# Designing a minibinder against Csm2

A tyrosine sits among leucines and alanines on a helical face of Csm2, a CRISPR system Cms protein from Deinococci, with charged side chains nearby. Our starting design is a 63-residue, three-helix minibinder directed at this face. All structures and binding outcomes here come from computer prediction, and none has been tested in an assay.

Target sequence: MKEYFQDAAKGLLKPHLFDEEAQRDAKKLLSAQVTRVQVRRYFGEVRALQARFHSEKSRSGAEAFARIQPYLGLLKAKAHYGRRNNSKTNDMVTFSEFMNQCIDGVHDDKGFEAMVKYLEAVVAYFMPEAKEGR

Starting binder: MPRRLTPEEREELIAMLRQLERESGLAWIQEFIEIAENPKEEDQDFLYDLYKLVKGIFERRRR

Predicted complex (target, then binder):
């Protein structure tokens, strides 16, 4: 699973999370031929869940993460379905494994926000070099 | 052992997914609903696993 924190109790992020680690994951996605369309679409779904999380945070505070946590499981299922969508095996296997590792590292609200920021960093390194829609 | 939903399990899955979409407002859940409403043979293993996942969500709610 992905580790976001040098010290999770303090909320201290790893010092090279958003540069070296994000670049390495972006390169894996590029090498596997993951496309811009696939990433944009899935990231839009992550952003929708984040928006729901922020709404829940305003209403119920401490229970907000617990309320959205099952939908992280559904996001993993969605990525897994993509790898089963007929002939798209290698790129979607790589993408679903990446998303599984990212989601499996999320255990609370700080972890969820860290994951979203990490995905933003990976996308920033990925998009300029990725192919549009394969 | 076949990894297929019965018609009753498929109807239950659809109902559970509609409830999750309504509660969450997450439009992308509709894609799962569409698959479950018109399943292809290659979707059966996925739907079986999705059913177990979603059923587990609801069973944890009923405590």
């Amino acid at each position: 699973m992905k580790e976001y924190f040098q010290d999770a109790a303090k909320g201290l992020l790893k010092p090279h999370l958003f540069d070296e680690e994000a670049q390495r994951d972006a390169k894996k996605l590029l090498s596997a031929q993951v496309t811009r369309v696939q990433v944009r679409r899935y990231f839009g779904e992550v952003r929708a869940l984040q928006a729901r999380f922020h709404s829940e945070k305003s209403r119920s505070g401490a229970e907000a993460f617990a309320r959205i946590q099952p939908y992280l499981g559904l996001l993993k299922a969605k990525a897994h379905y993509g790898r089963r969508n007929n002939s798209k095996t290698n790129d979607m296997v790589t993408f679903s494994e990446f998303m599984n590792q990212c989601i499996d590292g999320v255990h609370d609200d700080k972890g969820f926000e860290a994951m979203v920021k990490y995905l933003e960093a990976v996308v920033a390194y990925f998009m300029p070099e990725a192919k549009e829609g394969r | 052992m076949p990894r297929r939903l019965t018609p009753e399990e498929r109807e239950e899955l659809i109902a559970m997914l509609r409830q999750l979409e309504r509660e969450s407002g997450l439009a992308w859940i509709q894609e799962f609903i569409e698959i479950a409403e018109n399943p292809k043979e290659e979707d059966q293993d996925f739907l079986y696993d999705l059913y177990k996942l979603v059923k587990g969500i609801f069973e944890r709610r009923r405590r």

Every substitution is in the binder. Each variant is compared with the parent, meaning the best design so far.

## 1. Positions 46 and 57

Changing phenylalanine 46 to leucine and isoleucine 57 to valine is predicted to be deleterious. Both lie in helix 3. Phe46 covers the target's Ala77 and Tyr81, whereas leucine reaches only Tyr81. Val57 still touches the target's Pro70. Reduced nonpolar coverage is a plausible cause, though either substitution could be responsible.

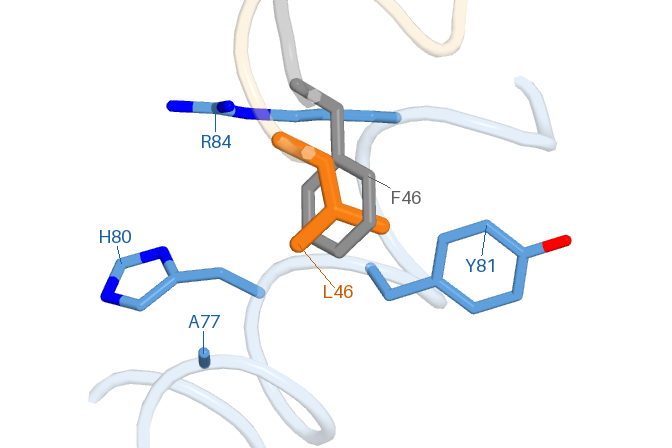
Phenylalanine 46 to leucine near Ala77 and Tyr81, with the old side chain gray, the new one orange and target residues blue. Here and below, any dashes link polar atoms that lie close in one sampled model; only those that persist from model to model count as bonds in the text.

## 2. Positions 20 and 26

With leucine 20 to methionine and leucine 26 to isoleucine, the design is expected to be a weaker binder. Met20, in helix 1, keeps the target's Tyr71 and adds Leu74. In the following loop, Ile26 trades the target's Ala48 for Arg52 while keeping Leu49 and Tyr71. The original leucine shapes may simply fit better.

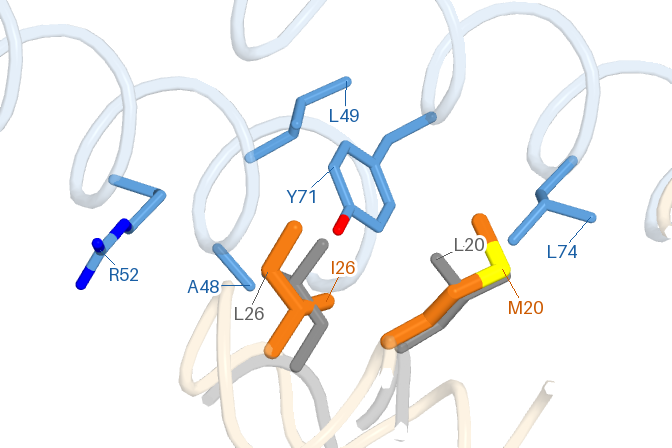
Leucine 20 to methionine and leucine 26 to isoleucine, with the target's Ala48, Leu49, Arg52, Tyr71 and Leu74.

## 3. Positions 49 and 53

Aspartate 49 to asparagine with leucine 53 to glutamine, both in helix 3, is predicted to be beneficial. Position 49 has no steady contact either way. Position 53 exchanges packing on the target's Leu74 for a hydrogen bond to the Gly73 backbone, which glycine leaves accessible. That bond may explain the gain, although the binder's Trp28 loses its bond to the target's Glu45 backbone. This variant becomes the parent.

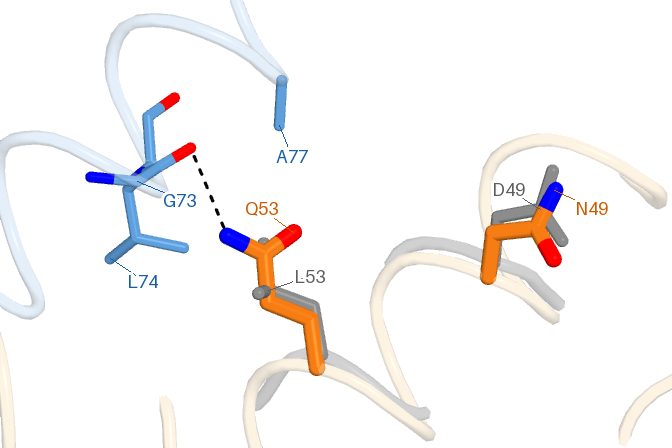
Leucine 53 to glutamine and aspartate 49 to asparagine, with the target's Gly73, Leu74 and Ala77.

## 4. Position 7

Proline 7 to aspartate is predicted to be neutral. Neither residue makes steady contact with the target from this spot in helix 1, and the parent stays.

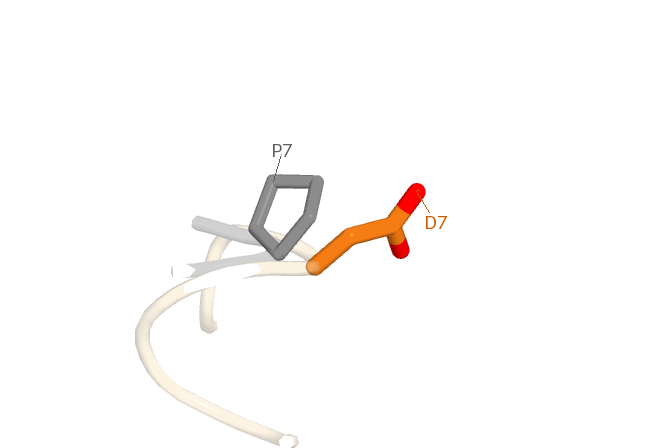
Proline 7 to aspartate, with no target residue close enough to draw.

## 5. Position 29

Isoleucine 29 to threonine is expected to give a much weaker binder. Ile29, in helix 2, rests against the target's Tyr71. With threonine, the complex cannot be modelled reliably, so the new contacts are unknown. A smaller, polar side chain probably suits this nonpolar spot poorly.

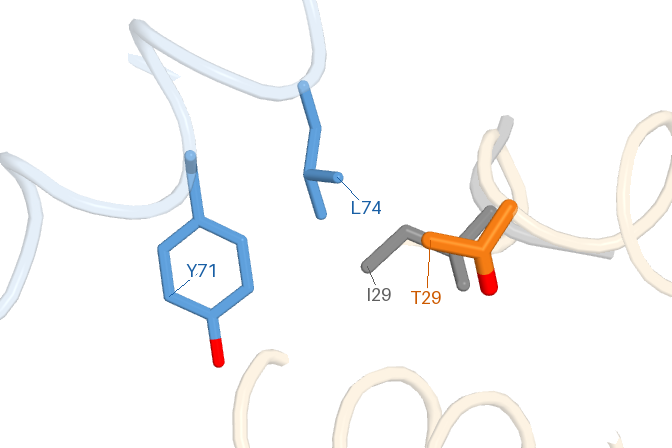
Isoleucine 29 to threonine beside the target's Tyr71 and Leu74.

## 6. Position 53

Changing glutamine 53 to glutamate is predicted to be deleterious. The Gly73 hydrogen bond disappears, and glutamate only grazes the target's Gly73 and Leu74. The two side chains are similar in size, but charged glutamate cannot donate a hydrogen bond to a backbone carbonyl, which likely matters here.

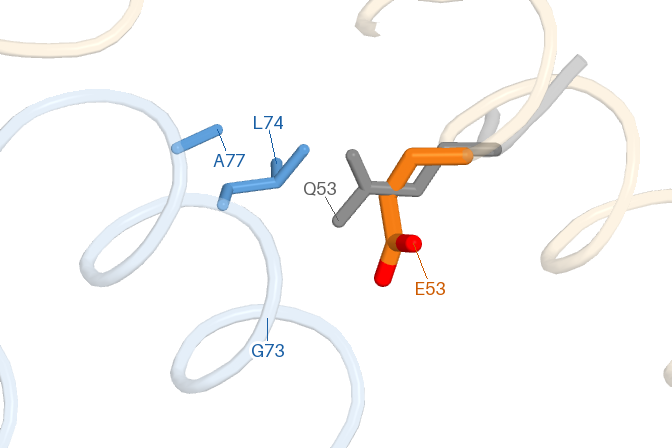
Glutamine 53 to glutamate near the target's Gly73, Leu74 and Ala77.

## 7. Positions 32 and 61

A variant carrying phenylalanine 32 to leucine and arginine 61 to leucine is expected to be a weaker binder. In helix 2, Phe32 spans the target's Leu74, Ala77 and Lys78, while leucine misses Ala77. Position 61, in helix 3, loses a glancing contact with Tyr71. The binder's Trp28 and Glu31 gain contacts, apparently too little to compensate.

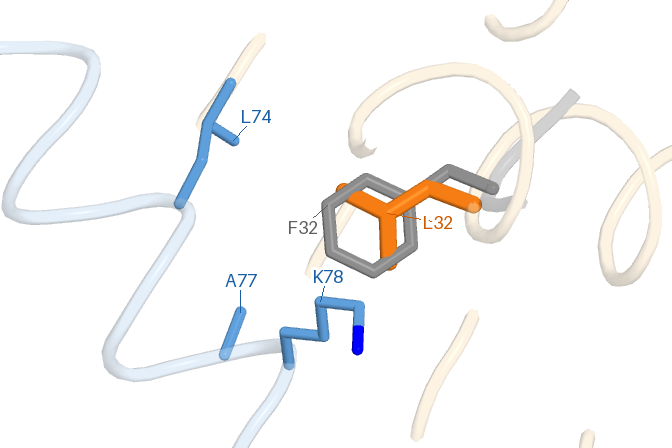
Phenylalanine 32 to leucine against the target's Leu74, Ala77 and Lys78.

## 8. Position 31

Glutamate 31 to aspartate, in helix 2, is expected to make a stronger binder. Both acids form a salt bridge with the target's Lys78 and sit near the like-charged Glu45. Aspartate also packs against Lys78, and the binder's Trp28 regains its bond to the Glu45 backbone. The shorter acid seems to allow a closer fit, and it is carried forward.

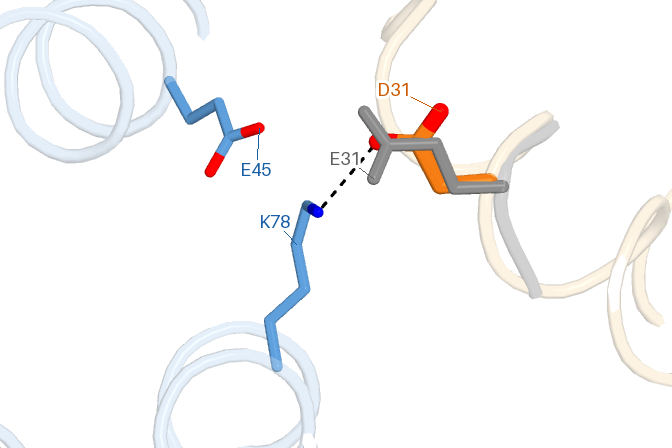
Glutamate 31 to aspartate near the target's Glu45 and Lys78.

## 9. Positions 24 and 42

Serine 24 to histidine plus glutamate 42 to valine is predicted to be strongly deleterious. At the end of helix 1, His24 keeps serine's contact with the target's Tyr71, adds a hydrogen bond to it and touches Arg52. Val42, in the second loop, loses a backbone hydrogen bond with the target's Arg84. These contacts do not readily explain so large a drop.

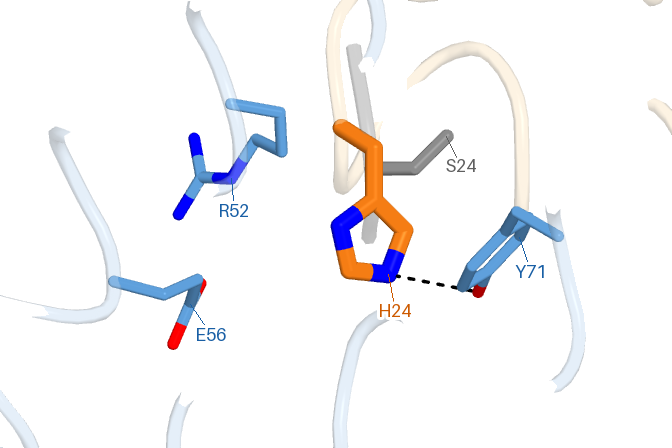
Serine 24 to histidine among the target's Arg52, Glu56 and Tyr71.

## 10. Position 9

Predicted binding is essentially unchanged by glutamate 9 to glutamine. This helix 1 position has no steady target contact with or without its charge, and the parent is retained.

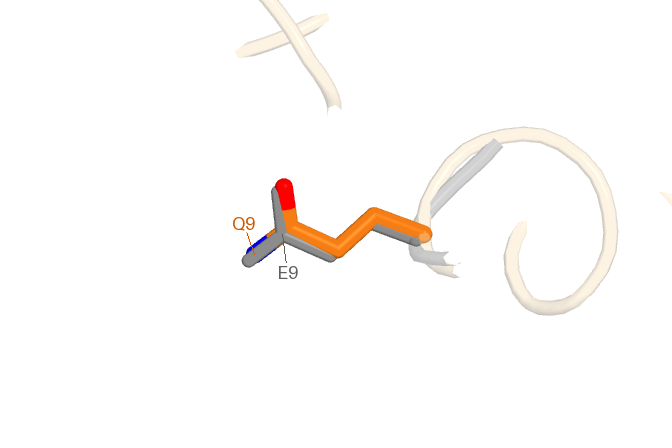
Glutamate 9 to glutamine, with no target residue near enough to show.

## 11. Positions 23 and 31

Combining glutamate 23 to arginine with aspartate 31 to glutamate is expected to yield a far weaker binder. The reversal at 31 removes the packing on the target's Lys78 and Trp28's bond to Glu45. Arg23, in helix 1, keeps the backbone hydrogen bond with the target's Arg52 but brings a like charge near it, a possible extra cost.

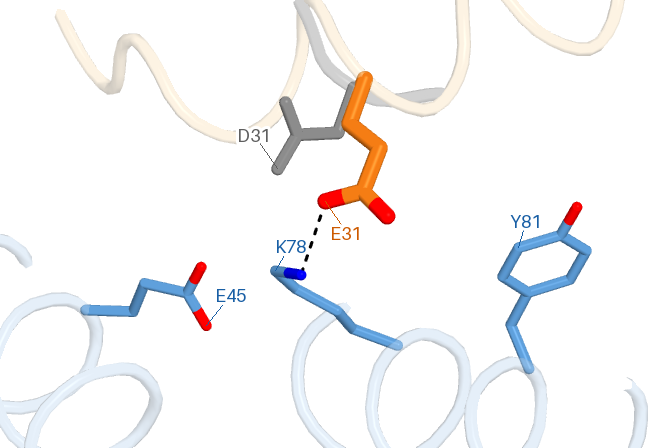
Aspartate 31 to glutamate with the target's Glu45, Lys78 and Tyr81.

## 12. Positions 31 and 61

Aspartate 31 to glycine with arginine 61 to glutamine is predicted to be deleterious. Glycine gives up the salt bridge to the target's Lys78, and the binder's Trp28 stops touching that lysine. Gln61 loses the faint Tyr71 contact. Relief from Glu45's like charge apparently does not offset these losses, and glycine may also loosen the helix.

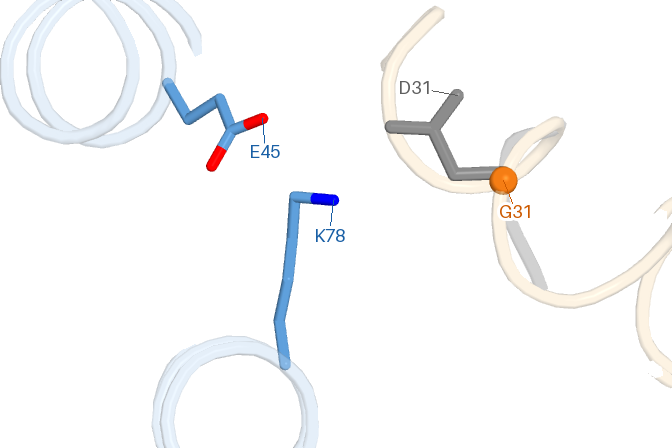
Aspartate 31 to glycine near the target's Glu45 and Lys78.

## 13. Positions 53 and 61

After glutamine 53 to asparagine and arginine 61 to serine, the design is expected to be a weaker binder. Neither new residue holds a target contact. Asparagine retains the amide but is probably too short to reach the target's Gly73, though position 61 may contribute.

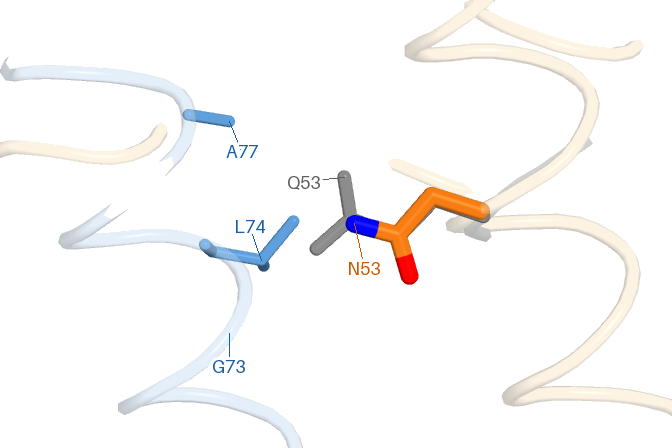
Glutamine 53 to asparagine facing the target's Gly73, Leu74 and Ala77.

## 14. Position 20

Leucine 20 to arginine is predicted to be deleterious. Both side chains lie against the target's Tyr71, so the contacts offer no clear explanation. A charged group may be poorly accommodated in this nonpolar patch.

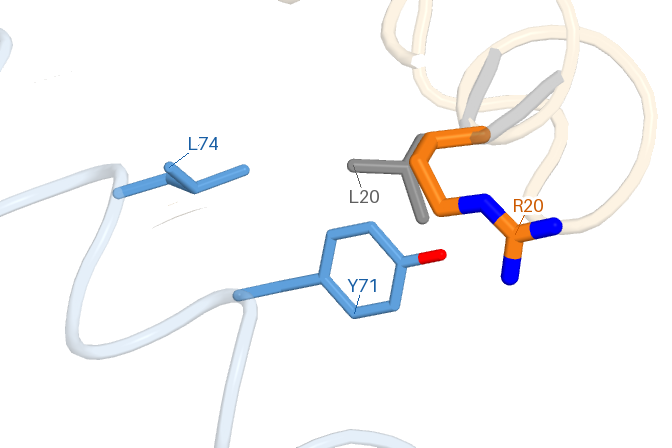
Leucine 20 to arginine beside the target's Tyr71 and Leu74.

## 15. Positions 1 and 42

Methionine 1 to serine together with glutamate 42 to proline is expected to produce a stronger binder. Neither new residue contacts the target steadily, and the bond with its Arg84 is lost. However, the binder's Glu41 replaces Asp43 in hydrogen bonding to the target's Tyr81, Asp31 adds a salt bridge to the target's Arg41, and Trp28 reaches Tyr71. Proline may hold the loop in a favorable shape, but its effect is not isolated. Both substitutions pass into the parent.

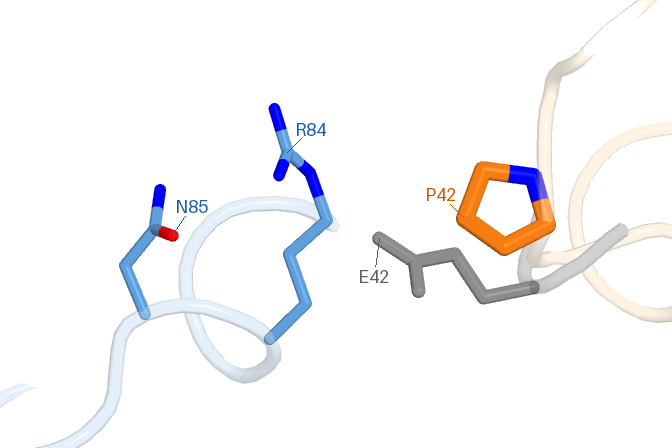
Glutamate 42 to proline near the target's Arg84 and Asn85.

## 16. Positions 46 and 53

The pairing of phenylalanine 46 to methionine and glutamine 53 to phenylalanine is predicted to be highly deleterious. Met46 keeps the target's Tyr81 but misses Ala77. Phe53 lies against the target's Gly73 and Leu74 without the hydrogen bond. The binder's Glu41 also leaves Tyr81, and Trp28 leaves Tyr71, suggesting a wider disturbance.

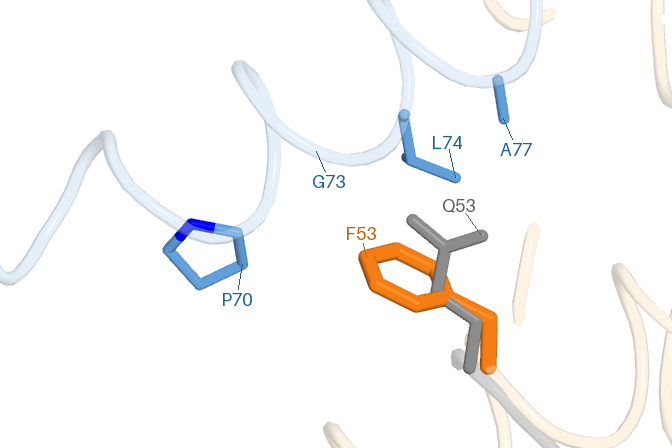
Glutamine 53 to phenylalanine with the target's Pro70, Gly73, Leu74 and Ala77.

## 17. Positions 23 and 46

Glutamate 23 to glutamine with phenylalanine 46 to valine is expected to make a much weaker binder. Gln23 keeps its backbone bond with the target's Arg52, while Val46, like leucine and methionine, misses Ala77. The binder's Arg61 gains a hydrogen bond to Tyr71, but Glu41 loses Tyr81 and Asp31 loses Arg41. The missing ring is a likely contributor, as may be the lost charge.

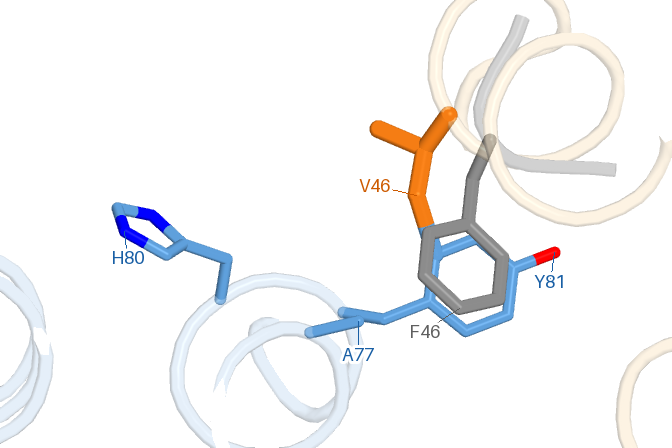
Phenylalanine 46 to valine near the target's Ala77, His80 and Tyr81.

## 18. Positions 28 and 43

Tryptophan 28 to valine plus aspartate 43 to tryptophan is predicted to be severely deleterious. In helix 2, Trp28 bonds to the target's Glu45 backbone and packs against Glu45, Tyr71, Leu74, Leu75 and Lys78. Valine retains only Leu75 and Lys78. In the loop, Trp43 spreads over the target's Tyr81, Arg83, Asn85 and Asn86, where aspartate only brushed Tyr81, but the binder's Glu41 loses that tyrosine. New contacts at the edge seemingly cannot replace the central ring.

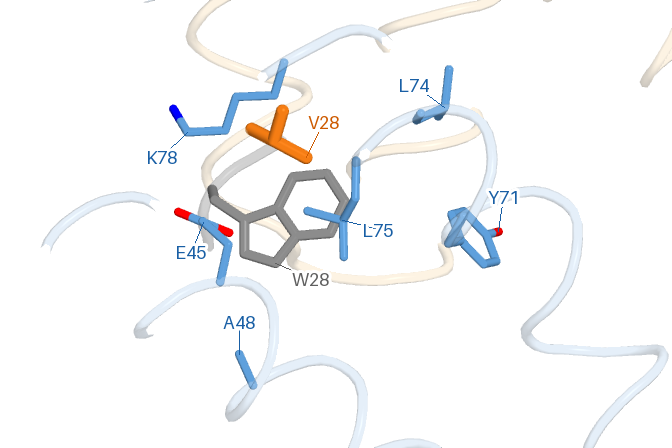
Tryptophan 28 to valine among the target's Glu45, Ala48, Tyr71, Leu74, Leu75 and Lys78.

## What this target wants

Variant 15 is the best overall and is expected to be a much stronger binder than the start. It carries Ser1, Asp31, Pro42, Asn49 and Gln53.

Final binder: SPRRLTPEEREELIAMLRQLERESGLAWIQDFIEIAENPKEPDQDFLYNLYKQVKGIFERRRR

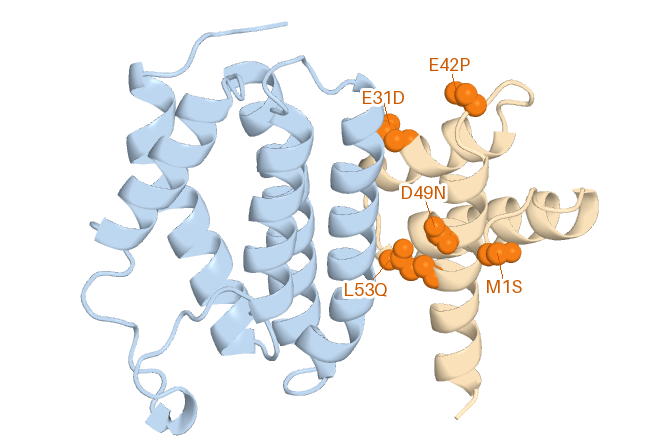
The final complex, with the target pale blue, the binder pale orange and side chains that differ from the start as orange spheres.

The predictions favor nonpolar Leu20, Leu26 and Ile29 around the target's Tyr71, with Trp28 filling the space between Glu45 and Leu75. They also favor phenylalanines at binder positions 32 and 46, which reach the target's Ala77, although these rings and Trp28 are only ever replaced in paired substitutions. The binder's Ile35 and Ile57 extend the packing to Tyr81 and Pro70.

The preferred polar contacts are specific: glutamine at 53 for the target's Gly73 backbone, a short acid at 31 for Lys78 and Arg41, and the binder's Glu41 on Tyr81, seen with proline at 42. The predictions argue against shrinking the aromatic residues, placing arginine at 20 or threonine at 29, and replacing the amide at 53 with an acid. More contacts alone do not ensure better predicted binding.